# Side-chain preferences of an antibody Fv against Fumarase D

A leucine with charged neighbours lies midway along a helix of Fumarase D from Budviciaceae, the target of the antibody Fv examined here. All structures and binding effects below were computed, and none was measured.

Target sequence: MASAKEAIQQIIGEMVVKLCDKNLPIDRQSIIEKLLRVISKEAEGSERSRIATMALESLNRAEAKV

Starting heavy and light chains: VH: QVQLQESGPGLVKPSETLSLTCTVSGGSISLDFLYWGWIRQPPGKGLEWIGSISYKGSAYYNPSLKSRVTISVDTSKNQFSLKMNSMTAADTAVYYCAREFSLKVGPRSGRTDRLTFYWGQGTLVTVSS VL: QSALTQPPSVSGAPGQRVAISCTGSSAIIIGGSSVHWYQQLPRTAPKLLIYGNNERRSGVPDRFSGSQSGTSASLVITGLQPEDEADYFCQSYDNSSGSLVFGTGTKVTVL

Predicted starting complex, target first:
């Protein structure tokens, strides 16, 4: 449980850094888009895909901002 | 990890209604930017998209099938379903449920794209008297 | 109703190059949308091979490549291997109607 939380935090931080590197807006939608691309790229069942899916589920529970 | 499993009858009589359910495990059905779809393939033939639904109930249908197809979602059971009326022998096919991703075409585009990432194993539905 | 046309079959000897075309009947679908490619081995569900015209999914050999221009897309297999014998489908998305459109399918035979 604690290690899963840490993995989620790390991959979300990774997505934020990628957005910064590309001079793109940082918001819930842009982070979700990056996570979906990780899942689409990774082999089915990979650990990184599993972590990205858990991160996506965390962000889905957050309230959307206008 | 995410798994989709089709369930329902393998045999349907002509003119009757097909009912199939897809159970999603290893992940939530209630996710933004995902759609839940049905695709069929007659034996030895190509793939035909039937329709897709978001967890909030927004559905899209293949225009050629729209008059007899209903797709629904039950978020409390983590399931989505297909009903197809007036079945005929031409509807004999393997039916797949699928998870579709919605992605932007490019970072500043207003356009989206949709692709089918995870497929269920498929279930054969035979329409026979 | 939009359609994506593929040749019914292509063939090649091991090590050769084959190309599979995917041509839209409507410029709106191909010219404005990405094309995705699926491989279907016998008696199995299709699996995503290439998405976004040219992005290989992780684990897909680099001998598979995709491209798109105008109303047409192409999947190219170089260095053809026996395990590449399968059916291949293109797919596009119509933003205006929310419809997924699959190509007619191509059987690849390895001689």
């Amino acid at each position: 449980m604690a290690s899963a939380k840490e993995a989620i935090q790390q991959i979300i931080g990774e997505m934020v850094v990628k957005l910064c590197d590309k001079n793109l807006p940082i918001d819930r939608q842009s982070i979700i888009e990056k996570l979906l691309r990780v899942i689409s790229k990774e082999a089915e069942g990979s650990e990184r895909s599993r972590i990205a899916t858990m991160a996506l589920e965390s962000l889905n529970r957050a309230e959307a901002k206008v | 990890q995410v798994q989709l499993q089709e369930s329902g009858p393998g045999l349907v009589k002509p003119s009757e209604t097909l009912s199939l359910t897809c159970t999603v495990s290893g992940g939530s059905i209630s996710l933004d930017f995902l759609y839940w779809g049905w695709i069929r393939q007659p034996p030895g033939k190509g793939l035909e998209w039937i329709g897709s639904i978001s967890y909030k109930g927004s559905a899209y249908y293949n225009p050629s099938l729209k008059s007899r197809v209903t797709i629904s979602v039950d978020t409390s059971k983590n399931q989505f379903s297909l009903k197809m009326n007036s079945m005929t022998a031409a509807d004999t096919a393997v039916y797949y449920c699928a998870r579709e991703f919605s992605l932007k075409v490019g970072p500043r585009s207003g356009r989206t794209d949709r692709l089918t990432f995870y497929w269920g194993q498929g279930t054969l539905v035979t329409v026979s008297s | 109703q939009s359609a994506l046309t593929q040749p019914p079959s292509v063939s090649g000897a091991p090590g050769q190059r084959v190309a599979i075309s995917c041509t839209g009947s409507s410029a709106i679908i191909i010219g404005g949308s990405s094309v995705h490619w699926y491989q279907q081995l016998p008696r199995t569900a299709p699996k995503l091979l290439i998405y976004g015209n040219n992005e290989r999914r992780s684990g897909v050999p680099d001998r598979f490549s995709g491209s798109q221009s105008g109303t047409s897309a192409s999947l190219v297999i170089t260095g053809l291997q026996p395990e590449d014998e399968a059916d291949y489908f293109c797919q596009s998305y119509d933003n205006s109607s929310g419809s997924l459109v699959f190509g007619t399918g191509t059987k690849v035979t390895v001689l």

Residues were numbered sequentially along each chain, not by an antibody scheme. Binder residues are marked heavy or light. A script chose the substitutions, and each variant was built on and compared with the template, the best design up to that point.

## The heavy-chain loops

With heavy F33Y, K104R and F117S, the binder was predicted to bind far more tightly than the starting design, which had no reliable placement on the target. Heavy Tyr33, in CDR-H1, packed against target Gln29 and Ile32. Heavy Arg104, in CDR-H3, packed against target Gln29 and Glu33, hydrogen-bonded to Ser30, and held Glu33 by a salt bridge and a backbone hydrogen bond. Heavy Ser117 made no stable contact. Arginine's broad, charged tip plausibly suited this polar patch, although no substitution could be credited alone. All three were carried forward in the new template.

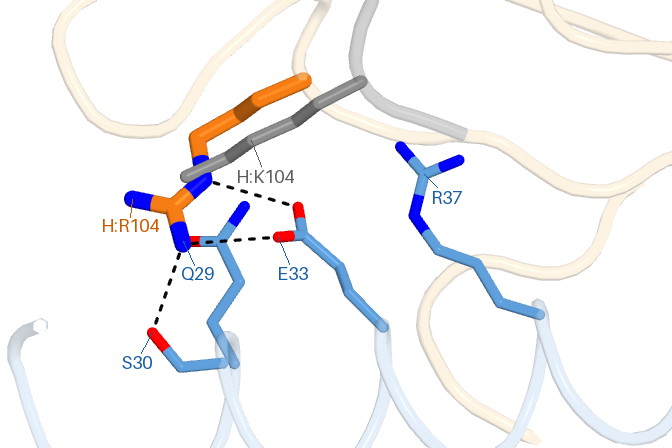
Heavy K104R near target Gln29, Ser30, Glu33 and Arg37, with the old side chain gray, the new one orange and target residues blue. Each close-up shows one of several predicted models, with close polar atoms joined by dashes; the text follows the consensus of the predictions, so the two can differ.

Heavy D32S, Y33F and F101L together appeared strongly detrimental to predicted binding. Heavy Ser32 hydrogen-bonded to target Asn60 but lacked the aspartate's salt bridge to Arg28. Heavy Phe33 traded target Gln29 for Leu36, while heavy Leu101, in CDR-H3, traded Leu36 for Ser40. Losing the charge pair may have contributed. The template was retained.

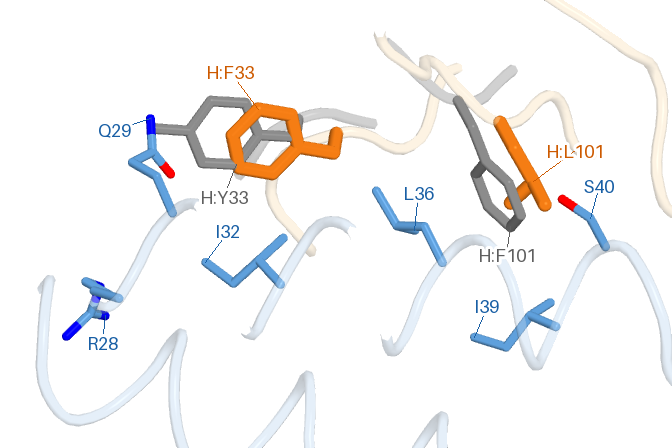
Heavy Y33F and F101L near target Arg28, Gln29, Ile32, Leu36, Ile39 and Ser40.

The computed outcome of heavy F101L with R104K was a large loss of binding. Heavy Leu101 again left target Leu36. Heavy Lys104 made backbone hydrogen bonds to target Glu33 and Arg37, but lost the salt bridge, the Ser30 bond and the Gln29 packing. Positive charge alone did not reproduce arginine's contacts.

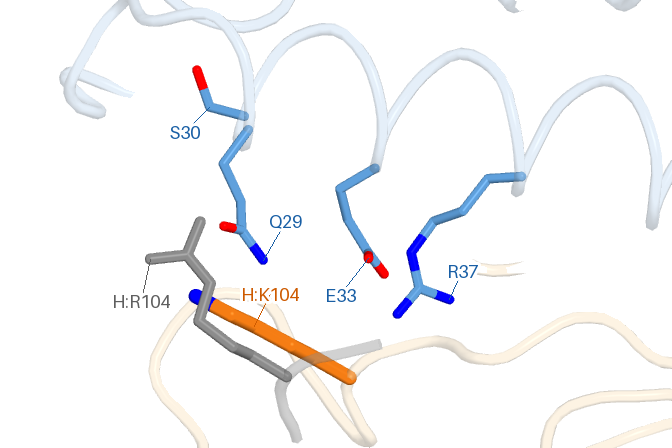
Heavy R104K near target Gln29, Ser30, Glu33 and Arg37.

## CDR-H3 and the light-chain edge

Applied to the template, heavy L34W and L103Y with light R57G strongly disfavored binding in the model. Heavy Leu34 and Leu103 had both packed on target Leu36, where larger rings may have fitted poorly. Light Arg57, in CDR-L2, had formed a salt bridge with target Glu44 and a hydrogen bond to the Glu42 backbone, both requiring a side chain that glycine lacks. The variant could not be placed reliably, so its own contacts were unknown.

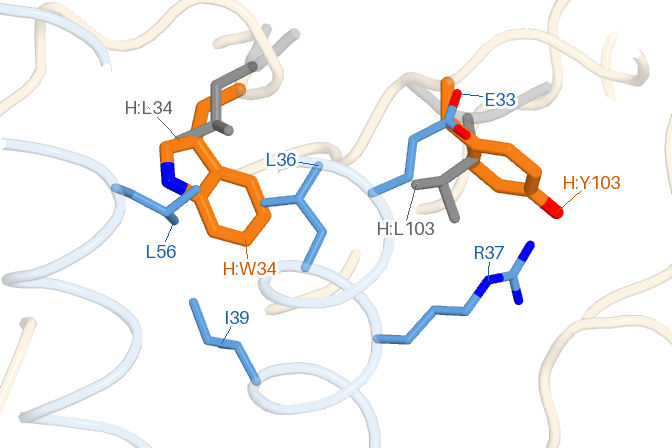
Heavy L103Y and L34W, laid onto the template pose, near target Glu33, Leu36, Arg37, Ile39 and Leu56.

According to the structural model, heavy L31V and R104Y with light R57K greatly decreased binding. No dependable complex emerged. Heavy Leu31, in CDR-H1, had rested on target Leu56, Glu57 and Asn60, which the shorter valine might not reach. Tyrosine could not supply the charge that had paired with target Glu33, and the light-chain lysine kept its charge but offered fewer hydrogen-bond donors.

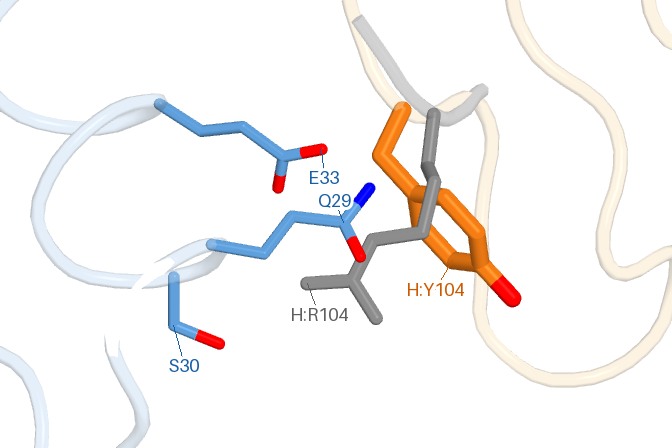
Heavy R104Y, laid onto the template pose, near target Gln29, Ser30 and Glu33.

When heavy L31M and R104K were applied, predicted binding went down sharply. Heavy Met31 touched the same target residues as leucine had, whereas heavy Lys104 again lacked the Glu33 salt bridge and the Ser30 bond. The contacts therefore pointed to the lysine, without isolating it.

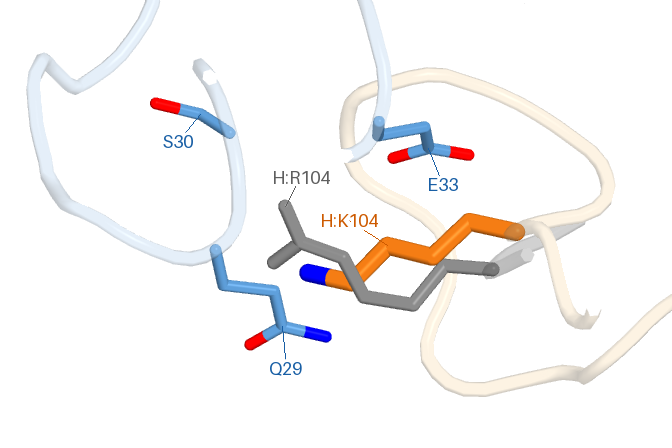
Heavy R104K near target Gln29, Ser30 and Glu33.

With heavy S28E and R104W and light R56I, the binder was expected to bind far less tightly. Its position on the target became uncertain. Heavy Ser28 had lain against target Glu57, so a glutamate there risked repulsion, and tryptophan could not form the salt bridge to target Glu33. Light Arg56 had only grazed target Lys41.

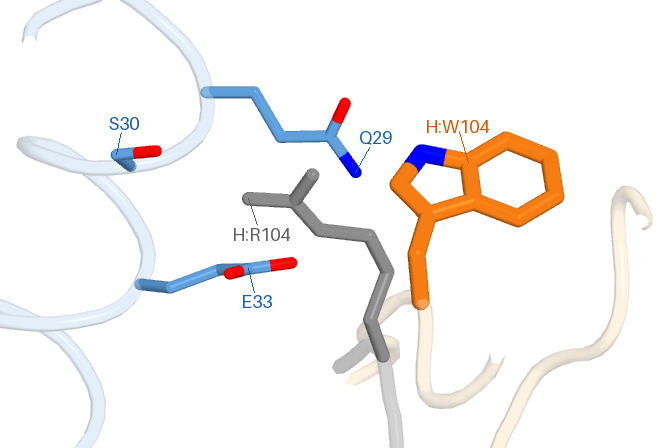
Heavy R104W, laid onto the template pose, near target Gln29, Ser30 and Glu33.

Heavy Y33I with R104I appeared highly detrimental in the calculations. No convincing binding mode was found. Both original residues had packed on target Gln29, and the short, nonpolar isoleucines probably matched neither their reach nor their polar ends.

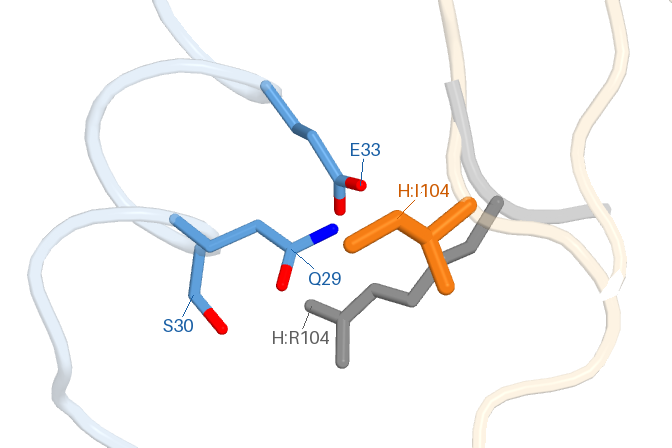
Heavy R104I, laid onto the template pose, near target Gln29, Ser30 and Glu33.

The modelled outcome of heavy L103P with R104K was a steep loss of binding. The complex was left undefined. Heavy Leu103 had packed on target Glu33 and Leu36. Proline restricts the backbone and may have distorted CDR-H3, adding to any cost of the neighbouring lysine.

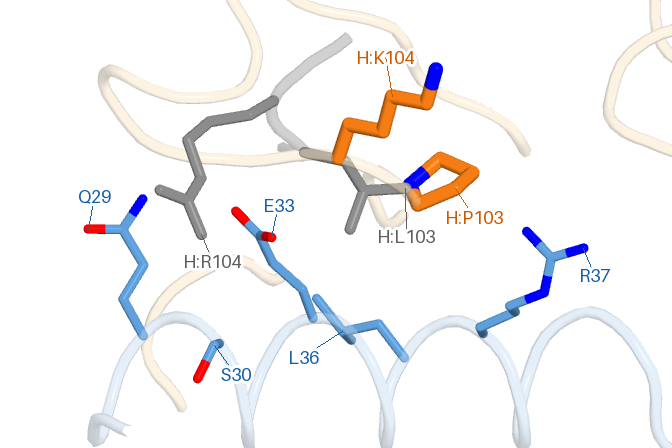
Heavy R104K and L103P with target Gln29, Ser30, Glu33, Leu36 and Arg37.

Introduced into the template, heavy F101L and L103D with light Y51I were predicted to disfavor binding heavily. This variant had no trustworthy orientation. Aspartate would have placed a negative charge beside target Glu33 and nonpolar Leu36. The other substitutions removed aromatic rings, heavy Phe101 from target Leu36 and Ile39, and the framework residue light Tyr51 from target Ser40 and Lys41.

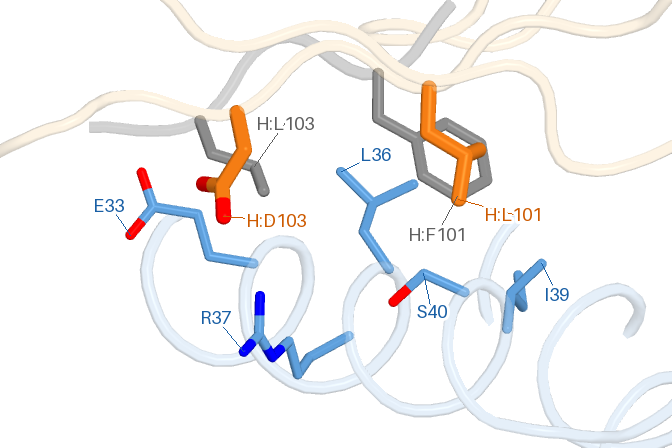
Heavy F101L and L103D with target Glu33, Leu36, Arg37, Ile39 and Ser40.

In the structural model, heavy Y33D and Y118F with light S58R decreased binding by a wide margin. Again, no pose could be trusted. Aspartate was a poor chemical match for target Ile32, against which heavy Tyr33 had packed, and heavy Tyr118 had lain on target Glu44. Light Ser58 had hydrogen-bonded to the backbone of target Lys41, a close approach that arginine might have crowded.

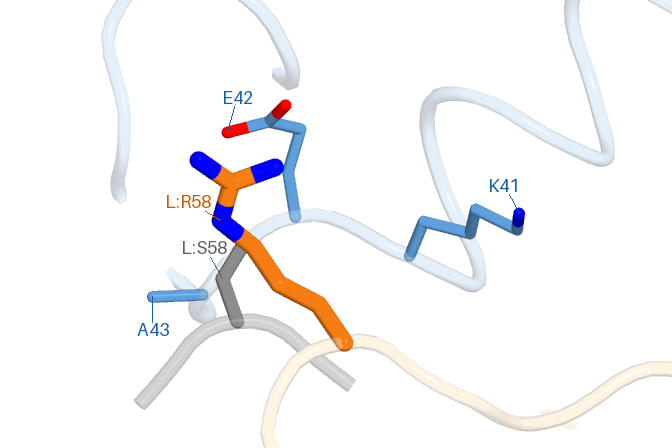
Light S58R with target Lys41, Glu42 and Ala43.

## CDR-H1 and the patch around target Leu36

When heavy L31W, Y33F and R104K were applied, computed binding fell steeply. Heavy Trp31 kept leucine's partners, but heavy Phe33 moved from target Gln29 toward Leu36 and Leu56, and heavy Lys104 again formed no salt bridge. Backbone hydrogen bonds from heavy Ser28 to target Glu57 and from heavy Asp32 to target Asn60 disappeared. Heavy Asp32 also approached the like-charged target Glu63, suggesting that CDR-H1 had shifted unfavorably.

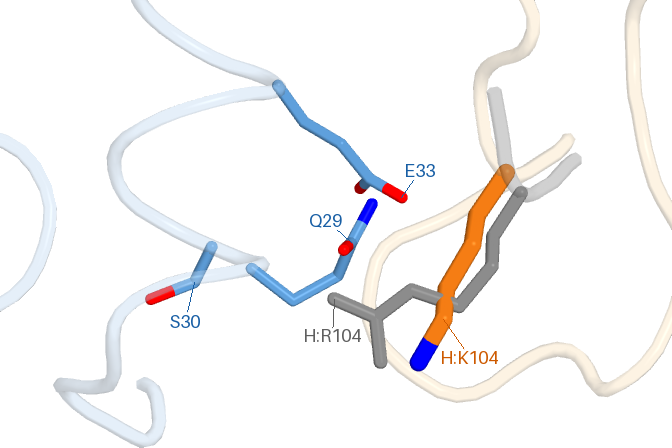
Heavy R104K near target Gln29, Ser30 and Glu33.

With heavy L103M and T116I, the binder was predicted to bind more tightly. Heavy Met103 preserved the packing on target Glu33 and Leu36 and extended it to Arg37, probably because a long, flexible, nonpolar side chain can lie along the hydrocarbon portions of charged residues. Heavy Leu34 lost contact with target Leu36, which was evidently tolerated. Neither residue at heavy 116 touched the target steadily, although an indirect effect remained possible. Both substitutions entered the new template.

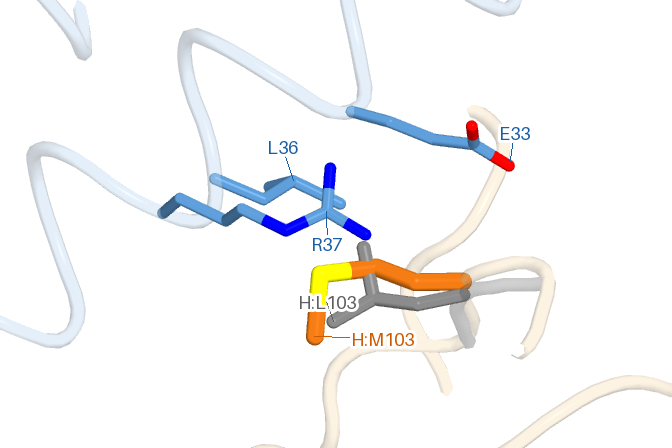
Heavy L103M near target Glu33, Leu36 and Arg37.

Heavy D32P, F101I and R108P together appeared very detrimental to modelled binding. Heavy Pro32 packed on target Leu56 and Asn60 but gave up the Arg28 salt bridge, and nearby CDR-H1 backbone bonds to Glu57 and Asn60 were lost. Heavy Pro108 lacked the arginine's hydrogen bond to the backbone of target Asn23. Heavy Ile101 kept target Leu36 and Ile39 and added Ser40, so the lost polar contacts offered the more evident explanation.

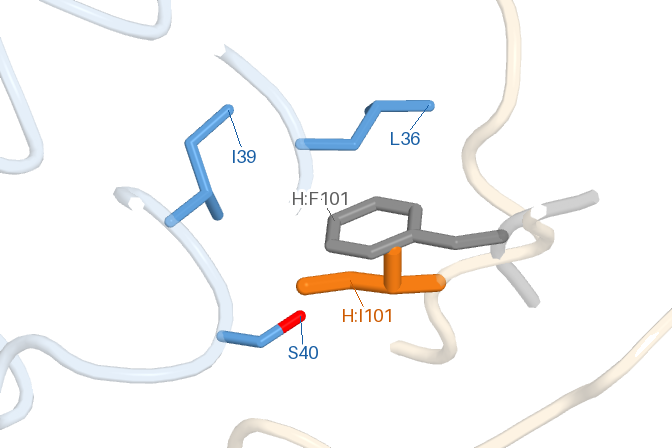
Heavy F101I near target Leu36, Ile39 and Ser40.

The predicted outcome of heavy L31M, F101L and V105A was a large loss of binding. Heavy Met31 added target Leu56 to the Glu57 and Asn60 contacts of this template. Heavy Leu101 kept target Leu36 and Ile39, and heavy 105 had no stable contact before or after. The contacts did not explain the loss.

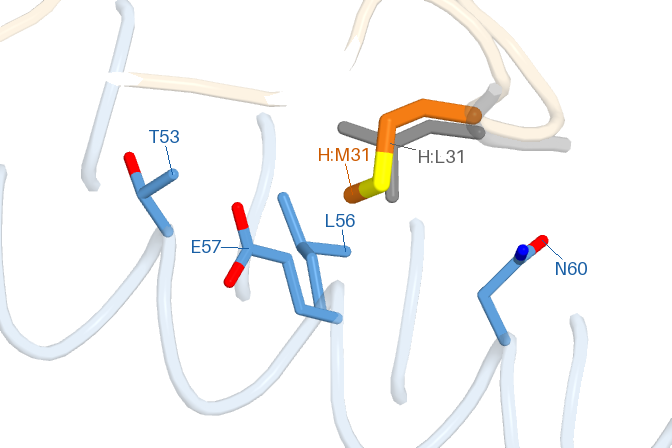
Heavy L31M near target Thr53, Leu56, Glu57 and Asn60.

## The assembled interface

The best design carried heavy F33Y, L103M, K104R, T116I and F117S with an unchanged light chain. It had a confidently modelled interface and was predicted to bind far better than the starting design.

Final heavy and light chains: VH: QVQLQESGPGLVKPSETLSLTCTVSGGSISLDYLYWGWIRQPPGKGLEWIGSISYKGSAYYNPSLKSRVTISVDTSKNQFSLKMNSMTAADTAVYYCAREFSMRVGPRSGRTDRLISYWGQGTLVTVSS VL: QSALTQPPSVSGAPGQRVAISCTGSSAIIIGGSSVHWYQQLPRTAPKLLIYGNNERRSGVPDRFSGSQSGTSASLVITGLQPEDEADYFCQSYDNSSGSLVFGTGTKVTVL

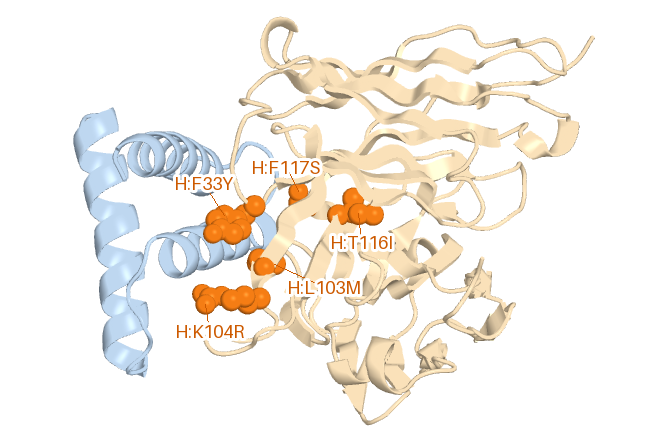
The final complex, with the target pale blue, the binder pale orange and side chains differing from the start as orange spheres.

The predictions favored arginine at heavy 104 against target Gln29, Ser30 and Glu33, flanked by tyrosine at heavy 33 on Gln29 and Ile32. The patch around target Leu36 and Ile39 suited aromatic heavy Phe101 and flexible, nonpolar heavy Met103. At one edge, heavy Asp32 paired with target Arg28 while heavy Leu31 packed on Glu57 and Asn60. At the other, light Tyr51, Arg57 and Ser58 held target residues Ser40 to Glu42 and Glu44 through packing, backbone hydrogen bonds and a salt bridge.

The predictions argued against replacing heavy Arg104, even with lysine, and against aliphatic residues at heavy 101, neutralizing heavy 32, acids at heavy 28, 33 or 103, and prolines at heavy 32, 103 or 108. Because every variant combined substitutions, each of these preferences remained an inference.